Q: The target is the phenylpyruvate tautomerase PptA from Natranaerovirga: MPLISSYVSTSLDEQKKETLKTEFGKIITTIPGKTEKSLMLTFQDNISTYFRGDQTDCSYLEVKLFGSADKEYKAQLVEKLTACVASNCNIPSENIYITVSEIFDWSSNGQLLEKK

The starting design is a 63-residue minibinder: SNSSEEEREQKIAQLRETREMIETLRSNLPEVDDEQERKDIIESIRDSREEFPELAEELAAIQ

Folding the sequences together gives this model.
């Protein structure tokens, strides 16, 4: 079960959100065991954001993964997500922050899942 | 025409991406012990394989 929450300082029209949705669905398979079948995505655009003291085009992605994942795979994930957002949103990659959290208390359908 | 060539190039890229997705999912499967995650990977491989002939027909029809 993965969740990617995207906060973008610029505008995302519906076509851009659809493109990101499609690409993130492919990119999440970088983490073994994660597929689009259990992926949740949220998008918030036009978020007032100060980066390095200025209002510039920037983005923050929160990635939450149920269970653990090897650091090498997480490194590849953030590389691909950064490139995807930079290209599709016209945001310099140096203005993109991504955090990746391993979450062990995850609920689906009202049930707390067992640890991997 | 340039429009047909662009549409053809997009379909070729989609076929390549679908093949690469299958390869990634197959390489991931030995590393995954969780039964539900394994099931999701296997279903994703099946779905991607079913997509191939549809994309190939679309590519062949571009002209």
């Amino acid at each position: 079960m993965p969740l990617i929450s995207s906060y973008v300082s610029t505008s995302l029209d519906e076509q851009k959100k659809e493109t990101l949705k499609t690409e993130f669905g492919k990119i999440i398979t970088t983490i073994p065991g994660k597929t689009e079948k259990s992926l949740m995505l949220t998008f918030q655009d036009n978020i007032s954001t100060y980066f390095r003291g200025d209002q510039t085009d920037c983005s923050y992605l929160e990635v939450k993964l149920f269970g653990s994942a090897d650091k090498e795979y997480k490194a590849q994930l953030v590389e691909k997500l950064t490139a995807c957002v930079a290209s599709n949103c016209n945001i310099p990659s140096e203005n993109i922050y991504i955090t990746v959290s391993e979450i062990f208390d995850w609920s689906s359908n009202g049930q707390l899942l067992e640890k991997k | 025409s340039n429009s047909s060539e662009e549409e053809r190039e997009q379909k070729i890229a989609q076929l390549r991406e679908t093949r690469e997705m299958i390869e990634t999912l197959r390489s991931n499967l030995p590393e995954v012990d969780d039964e539900q995650e394994r099931k999701d990977i296997i279903e994703s491989i099946r779905d991607s394989r079913e997509e191939f002939p549809e994309l190939a027909e679309e590519l062949a029809a571009i002209q």

Where do they meet?

A: The binder's first helix lies against target Lys26, Thr29, Pro32 and Tyr73, and its second against the loop carrying target Gly33, Lys34 and Lys37. All structures and outcomes here are computed predictions, not laboratory measurements. Each variant is compared with the parent, the best design so far.

Q: Binder Leu25 packs against target Thr29, while Arg38 and Ser48 have no steady partner. Does p.Leu25Asn/p.Arg38Lys/p.Ser48Asp retain, exceed or fall short of the parent's binding?

A: It is predicted to fall short, with no reliable pose. Polar asparagine may be a poor substitute for leucine's hydrophobic packing, though the other edits could contribute.

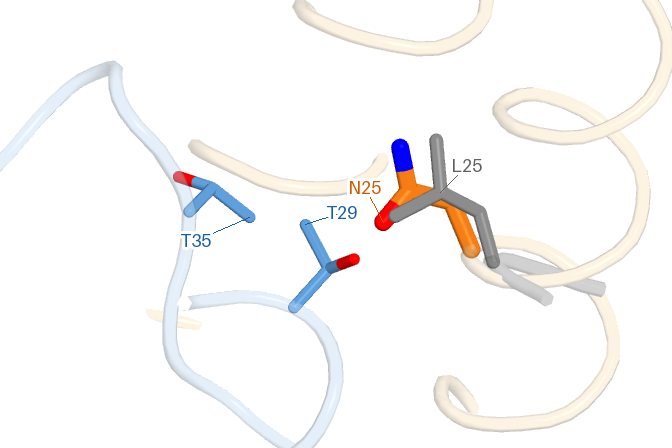
Binder edit p.Leu25Asn near target Thr29 and Thr35, with the old side chain gray, the new one orange and target residues blue. Each close-up shows one of several predicted models, with close polar atoms joined by dashes; a bond that most other predictions lack is treated as absent in the text.

Q: Binder Glu17 and Asp47 form salt bridges with target Lys26 and Lys37 respectively, and Ser44 grazes target Thr35 and Lys37. Does p.Glu17Gln/p.Ser44His/p.Asp47Tyr reduce affinity?

A: Yes, predicted affinity drops sharply, and the placement becomes uncertain. Removing the negative charges facing those lysines is a plausible cause.

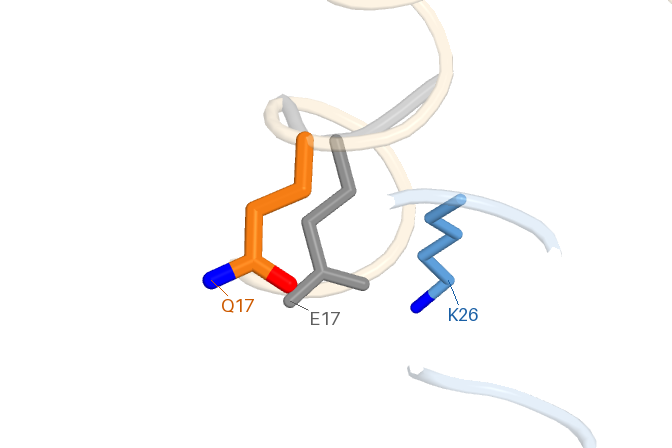
Edit p.Glu17Gln near target Lys26, with the variant overlaid on the parent's pose.

Q: Besides the contacts of binder Glu17, Leu25 and Asp47, Glu31 touches target Pro32 and hydrogen-bonds to Tyr73, near the like-charged Asp70. Does p.Glu17Pro/p.Leu25Ile/p.Glu31Leu/p.Asp47Glu leave binding intact?

A: No, modelled binding is badly impaired, without a dependable pose. Proline removes a charge and tends to disrupt helices, but no single edit can be blamed.

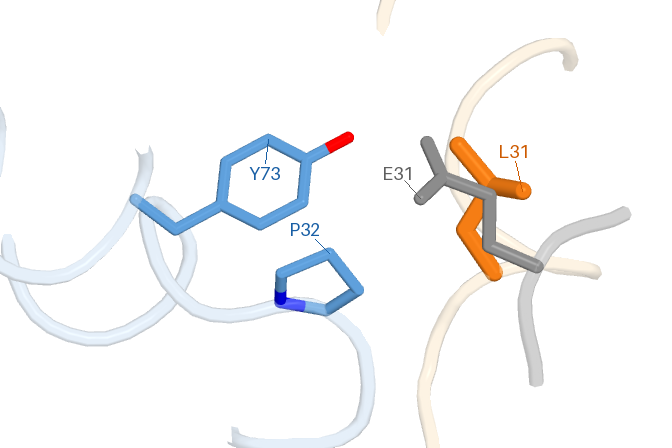
Edit p.Glu31Leu near target Pro32 and Tyr73, with the variant overlaid on the parent's pose.

Q: Binder Glu17 pairs with target Lys26, Glu37 touches Gly33 and pairs with Lys34, and Ile41 brushes Gly33 and Thr35. Is p.Glu17Asp/p.Glu37Asp/p.Ile41Thr favourable?

A: Yes, it is predicted favourable and becomes the parent. Asp17 keeps its salt bridge, Asp37 stays on target Gly33 but pairs with Lys115, and Thr41 remains marginal. Shorter acids may pair with lysines at less cost in flexibility, although none of the edits is isolated.

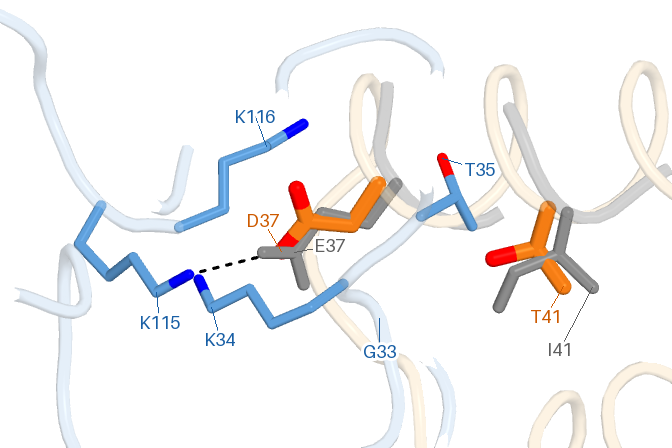
Edits p.Glu37Asp/p.Ile41Thr with target Gly33, Lys34, Thr35, Lys115 and Lys116.

Q: Binder Arg46, in the second helix, has no steady target contact. How does p.Arg46Ala compare with the parent?

A: It retains about the same predicted binding. Alanine makes no contact either, so this side chain seems to matter little. The parent stays.

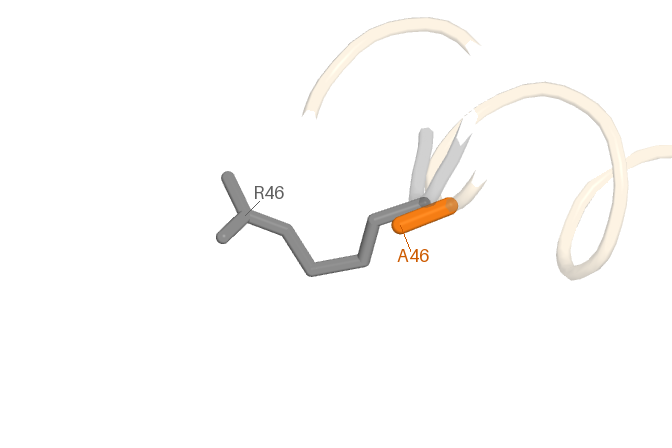
Edit p.Arg46Ala, with no target residue close enough to draw.

Q: Binder Asp34, in the loop between helices, skims target Glu114, Lys115 and Lys116, and Asp40 rests on target Lys37. Does p.Asp34Glu/p.Asp40Ser lower affinity?

A: Yes, computed affinity decreases. Glu34 reaches target Phe66, Ser40 hydrogen-bonds to Thr35, and binder Gln36 and Ser44 gain packing, but Asp37 loses its bridge to target Lys115. That loss, with one acid fewer beside target Lys37, may outweigh the gains.

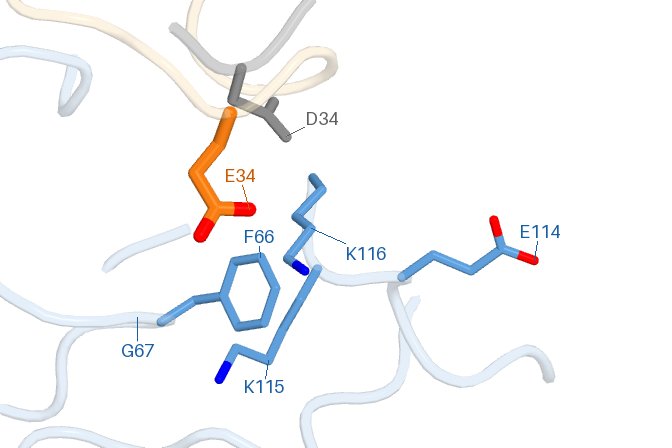
Edit p.Asp34Glu with target Phe66, Gly67, Glu114, Lys115 and Lys116.

Q: Binder Asn28 hydrogen-bonds to target Thr29's backbone and packs against Pro32. Leu25 meets Thr29, Glu31 meets Pro32 and Tyr73, and Glu35 has no partner. Does binding survive p.Leu25Ile/p.Asn28Ser/p.Glu31Tyr/p.Glu35Thr?

A: No, it is predicted to suffer greatly, and no pose is trustworthy. Serine may be too short to replace the asparagine, but much of this helix face changes at once.

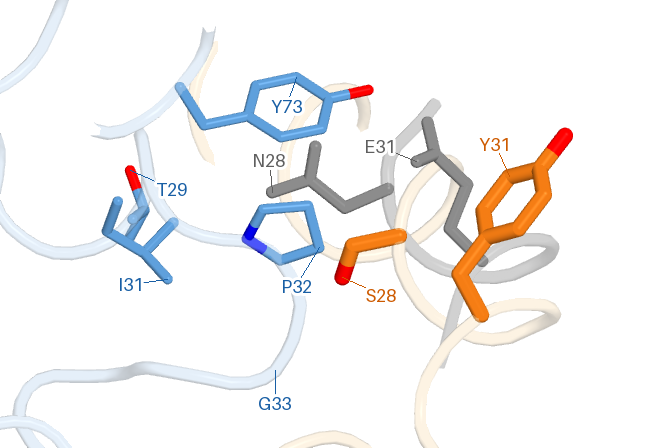
Edits p.Asn28Ser/p.Glu31Tyr with target Thr29, Ile31, Pro32, Gly33 and Tyr73.

Q: Binder Asp40 lies against target Lys37. Is p.Asp40Glu a favourable change?

A: Yes, the prediction favours it, and it is carried forward. Glu40 keeps that packing and adds a hydrogen bond to target Ser38. The extra methylene probably supplies the reach while preserving the charge.

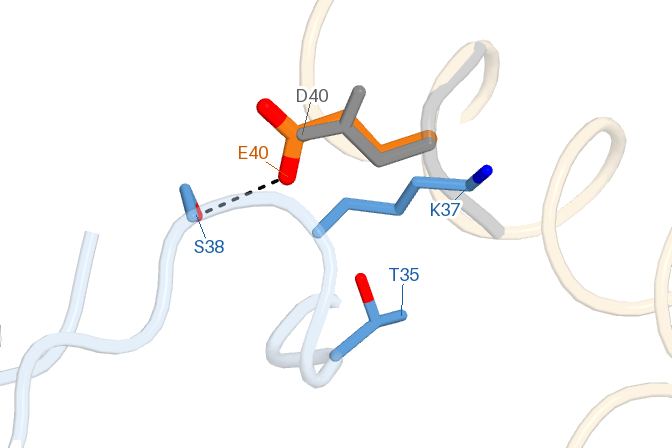
Edit p.Asp40Glu with target Thr35, Lys37 and Ser38.

Q: Binder Asp17 packs and pairs with target Lys26, near the like-charged Glu23, while Asn28 holds Thr29's backbone and touches Pro32. Where does p.Asp17Glu/p.Asn28Glu stand against the parent?

A: Far short in predicted binding, with no settled pose. The starting design accommodates Glu17, so suspicion falls on Glu28, whose carboxylate cannot donate a hydrogen bond to a backbone carbonyl.

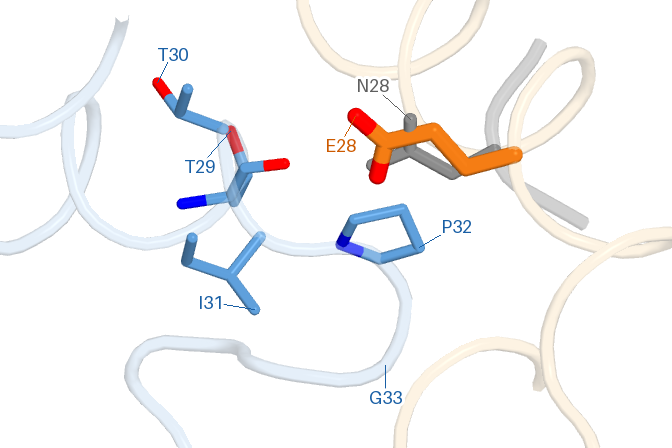
Edit p.Asn28Glu with target Thr29, Thr30, Ile31, Pro32 and Gly33.

Q: Binder Asp34 grazes target Lys115 and Lys116, Asp37 touches Gly33 and bridges to Lys115, and Glu43 packs against Lys37. Does p.Asp34Glu/p.Asp37Thr/p.Glu43Leu reduce affinity?

A: Yes, expected affinity falls steeply, and the binder has no reliable placement. Stripping two acids from beside a lysine-rich surface is the likely reason.

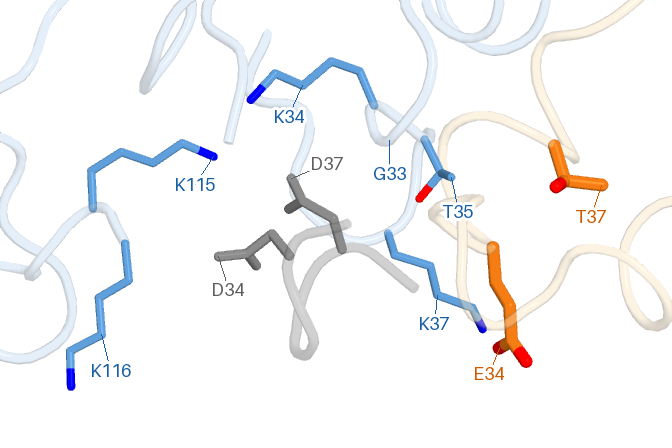
Edits p.Asp37Thr/p.Asp34Glu with target Gly33, Lys34, Thr35, Lys37, Lys115 and Lys116, the variant overlaid on the parent's pose.

Q: Binder Met21 covers target Lys26 and Thr29, Thr24 just reaches Thr29, and Asn28 bonds to Thr29's backbone beside Pro32. Does p.Met21Ala/p.Thr24His/p.Asn28Met leave binding intact?

A: No, modelled binding weakens. His24 hydrogen-bonds to target Thr29, Met28 packs against Pro32 and Tyr73, and binder Asp37 gains a bridge to target Lys34. However, Ala21 loses contact, Asp17 stops packing against target Lys26, and Asn28's hydrogen bond is gone. The additions apparently cannot repay those losses.

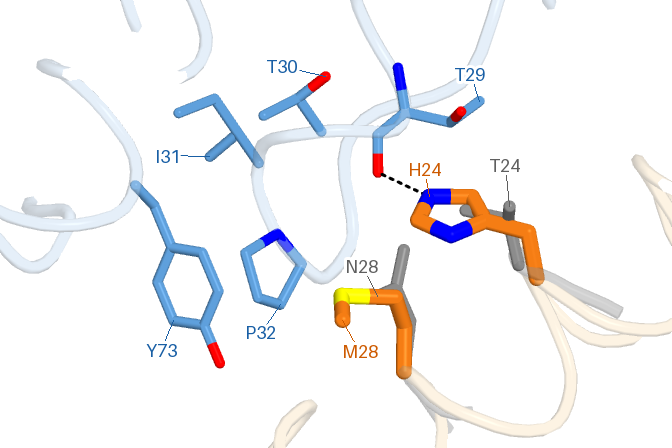
Edits p.Asn28Met/p.Thr24His with target Thr29, Thr30, Ile31, Pro32 and Tyr73.

Q: Neither binder Asp33 nor Gln36 steadily touches the target. Is p.Asp33Lys/p.Gln36Asn favourable?

A: Yes, it is predicted favourable and becomes the parent. Lys33 only brushes target Lys116, Asn36 has no partner, and binder Glu40 gains a hydrogen bond to target Thr35. The edited residues' own contacts do not explain the improvement.

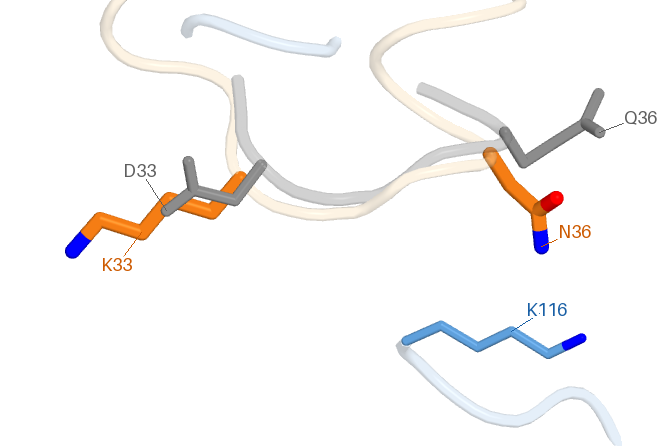
Edits p.Asp33Lys/p.Gln36Asn near target Lys116.

Q: Binder Asp34 now packs against target Lys115 and Lys116, bonding to the latter's backbone. Met21 covers Lys26 and Thr29, while Arg16 and Gln63 have no partners. How does p.Arg16Glu/p.Met21Val/p.Asp34Tyr/p.Gln63Asn compare?

A: Its predicted binding falls far short. The pose shifts, and none of the new residues holds a contact. Binder Thr24 gains packing against target Thr29, but Glu31 loses target Tyr73 and Asp37 loses Lys115. As with alanine, shortening Met21 may remove an anchor, though it is not changed alone.

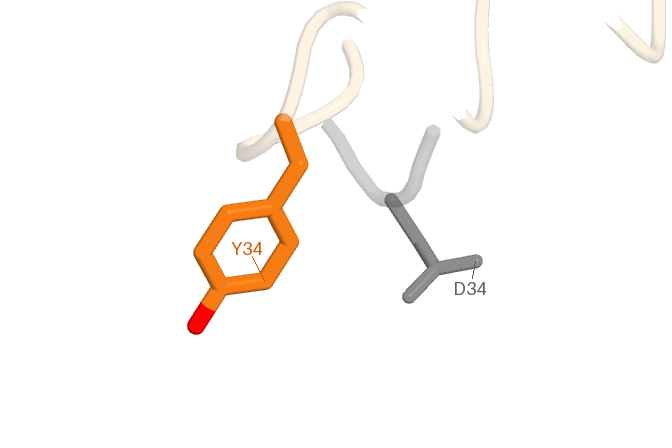
Edit p.Asp34Tyr, with the parent overlaid on the variant's pose and no target residue close enough to draw.

Q: Binder Glu31 meets target Pro32 and Tyr73, Asp34 meets Lys115 and Lys116, and Asn36 is free. Does p.Glu31Gln/p.Asp34Tyr/p.Asn36Phe reduce affinity?

A: No, predicted affinity holds about steady, and the parent stays. Tyr34 packs against target Phe66, Gly67 and Lys115 and hydrogen-bonds to Ser68. Phe36 touches target Met1, and binder Lys33 engages Ser68 and Asp70. Meanwhile Gln31 keeps only Pro32, Asp37 loses Lys115 and Glu40 loses its bond to Thr35, so gains and losses may cancel.

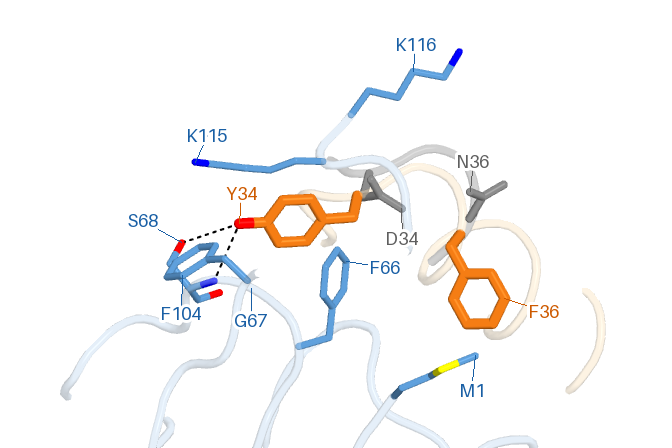
Edits p.Asp34Tyr/p.Asn36Phe with target Met1, Phe66, Gly67, Ser68, Phe104, Lys115 and Lys116.

Q: Binder Glu31 and Asp34 have those same parent contacts, and Glu7 and Pro53 have none. Does p.Glu7Arg/p.Glu31Lys/p.Asp34Tyr/p.Pro53Val leave binding intact?

A: Yes, predicted binding improves, making this the parent. Tyr34 and Lys33 engage as in the previous variant, and Glu40 keeps target Thr35. Lys31 touches only Pro32, while Arg7 and Val53 make no contact. Binder Asp37 trades target Lys115 for Lys34, and Asp17 and Val32 lose some packing. A positive charge near target Asp70 may help, but Tyr34's mixed results suggest the combination matters.

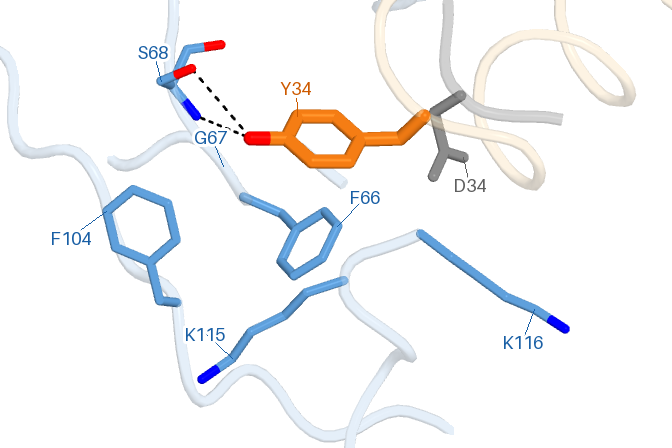
Edit p.Asp34Tyr with target Phe66, Gly67, Ser68, Phe104, Lys115 and Lys116.

Q: Binder Lys33 hydrogen-bonds to target Ser68 and pairs with Asp70, while Asp37 lies on Gly33 and pairs with Lys34. Is p.Lys33Gln/p.Asp37Asn favourable?

A: No, it is predicted strongly unfavourable. Gln33 merely skims target Ser68 and Lys116, and Asn37 keeps only Gly33, though binder Val32 regains target Pro32. Neutral amides cannot form salt bridges, which probably explains the drop.

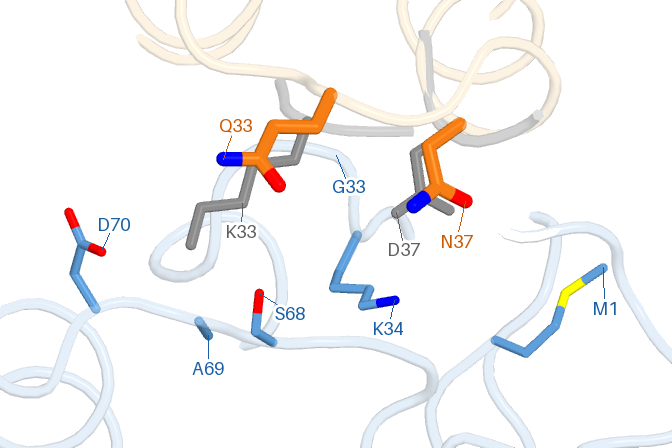
Edits p.Asp37Asn/p.Lys33Gln with target Met1, Gly33, Lys34, Ser68, Ala69 and Asp70.

Q: Which design is best overall?

A: The p.Glu7Arg/p.Glu31Lys/p.Asp34Tyr/p.Pro53Val variant, which inherits p.Glu17Asp/p.Glu37Asp/p.Ile41Thr, p.Asp40Glu and p.Asp33Lys/p.Gln36Asn. It is predicted to bind far better than the start, with a confidently modelled interface.

Its sequence is: SNSSEERREQKIAQLRDTREMIETLRSNLPKVKYENDRKETIESIRDSREEFVELAEELAAIQ

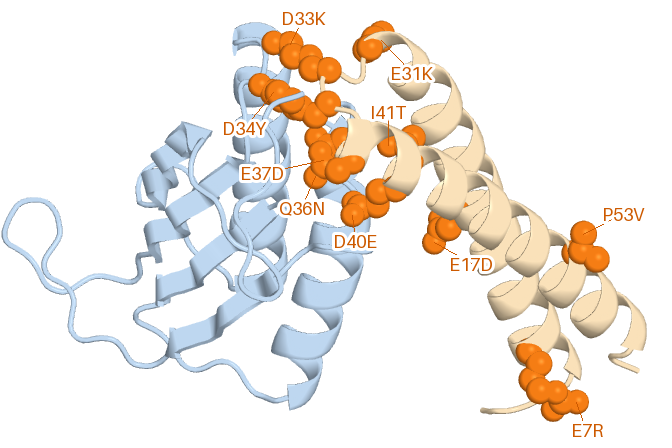
The final complex, with the target pale blue, the binder pale orange and side chains that differ from the start as orange spheres.

Q: What does this target want from a binder?

A: The predictions favour acids facing its lysines: binder Asp17 at target Lys26, Asp37 at Lys34, and Glu43 and Asp47 at Lys37, with Glu40 long enough to reach Ser38. Around target Thr29 and Pro32, they favour hydrophobic Met21 and Leu25 and the hydrogen-bonding amide of Asn28. Near target Asp70 they prefer a positive binder loop, with Lys33 forming the salt bridge and Lys31 nearby. In that setting, binder Tyr34 supplies a ring for target Phe66 and a hydroxyl for Ser68.

They disfavour neutralizing the salt bridges, shrinking Met21 or replacing Leu25 or Asn28, although those warnings all come from combined edits. Extra contacts alone do not ensure better predicted binding when existing ones are lost.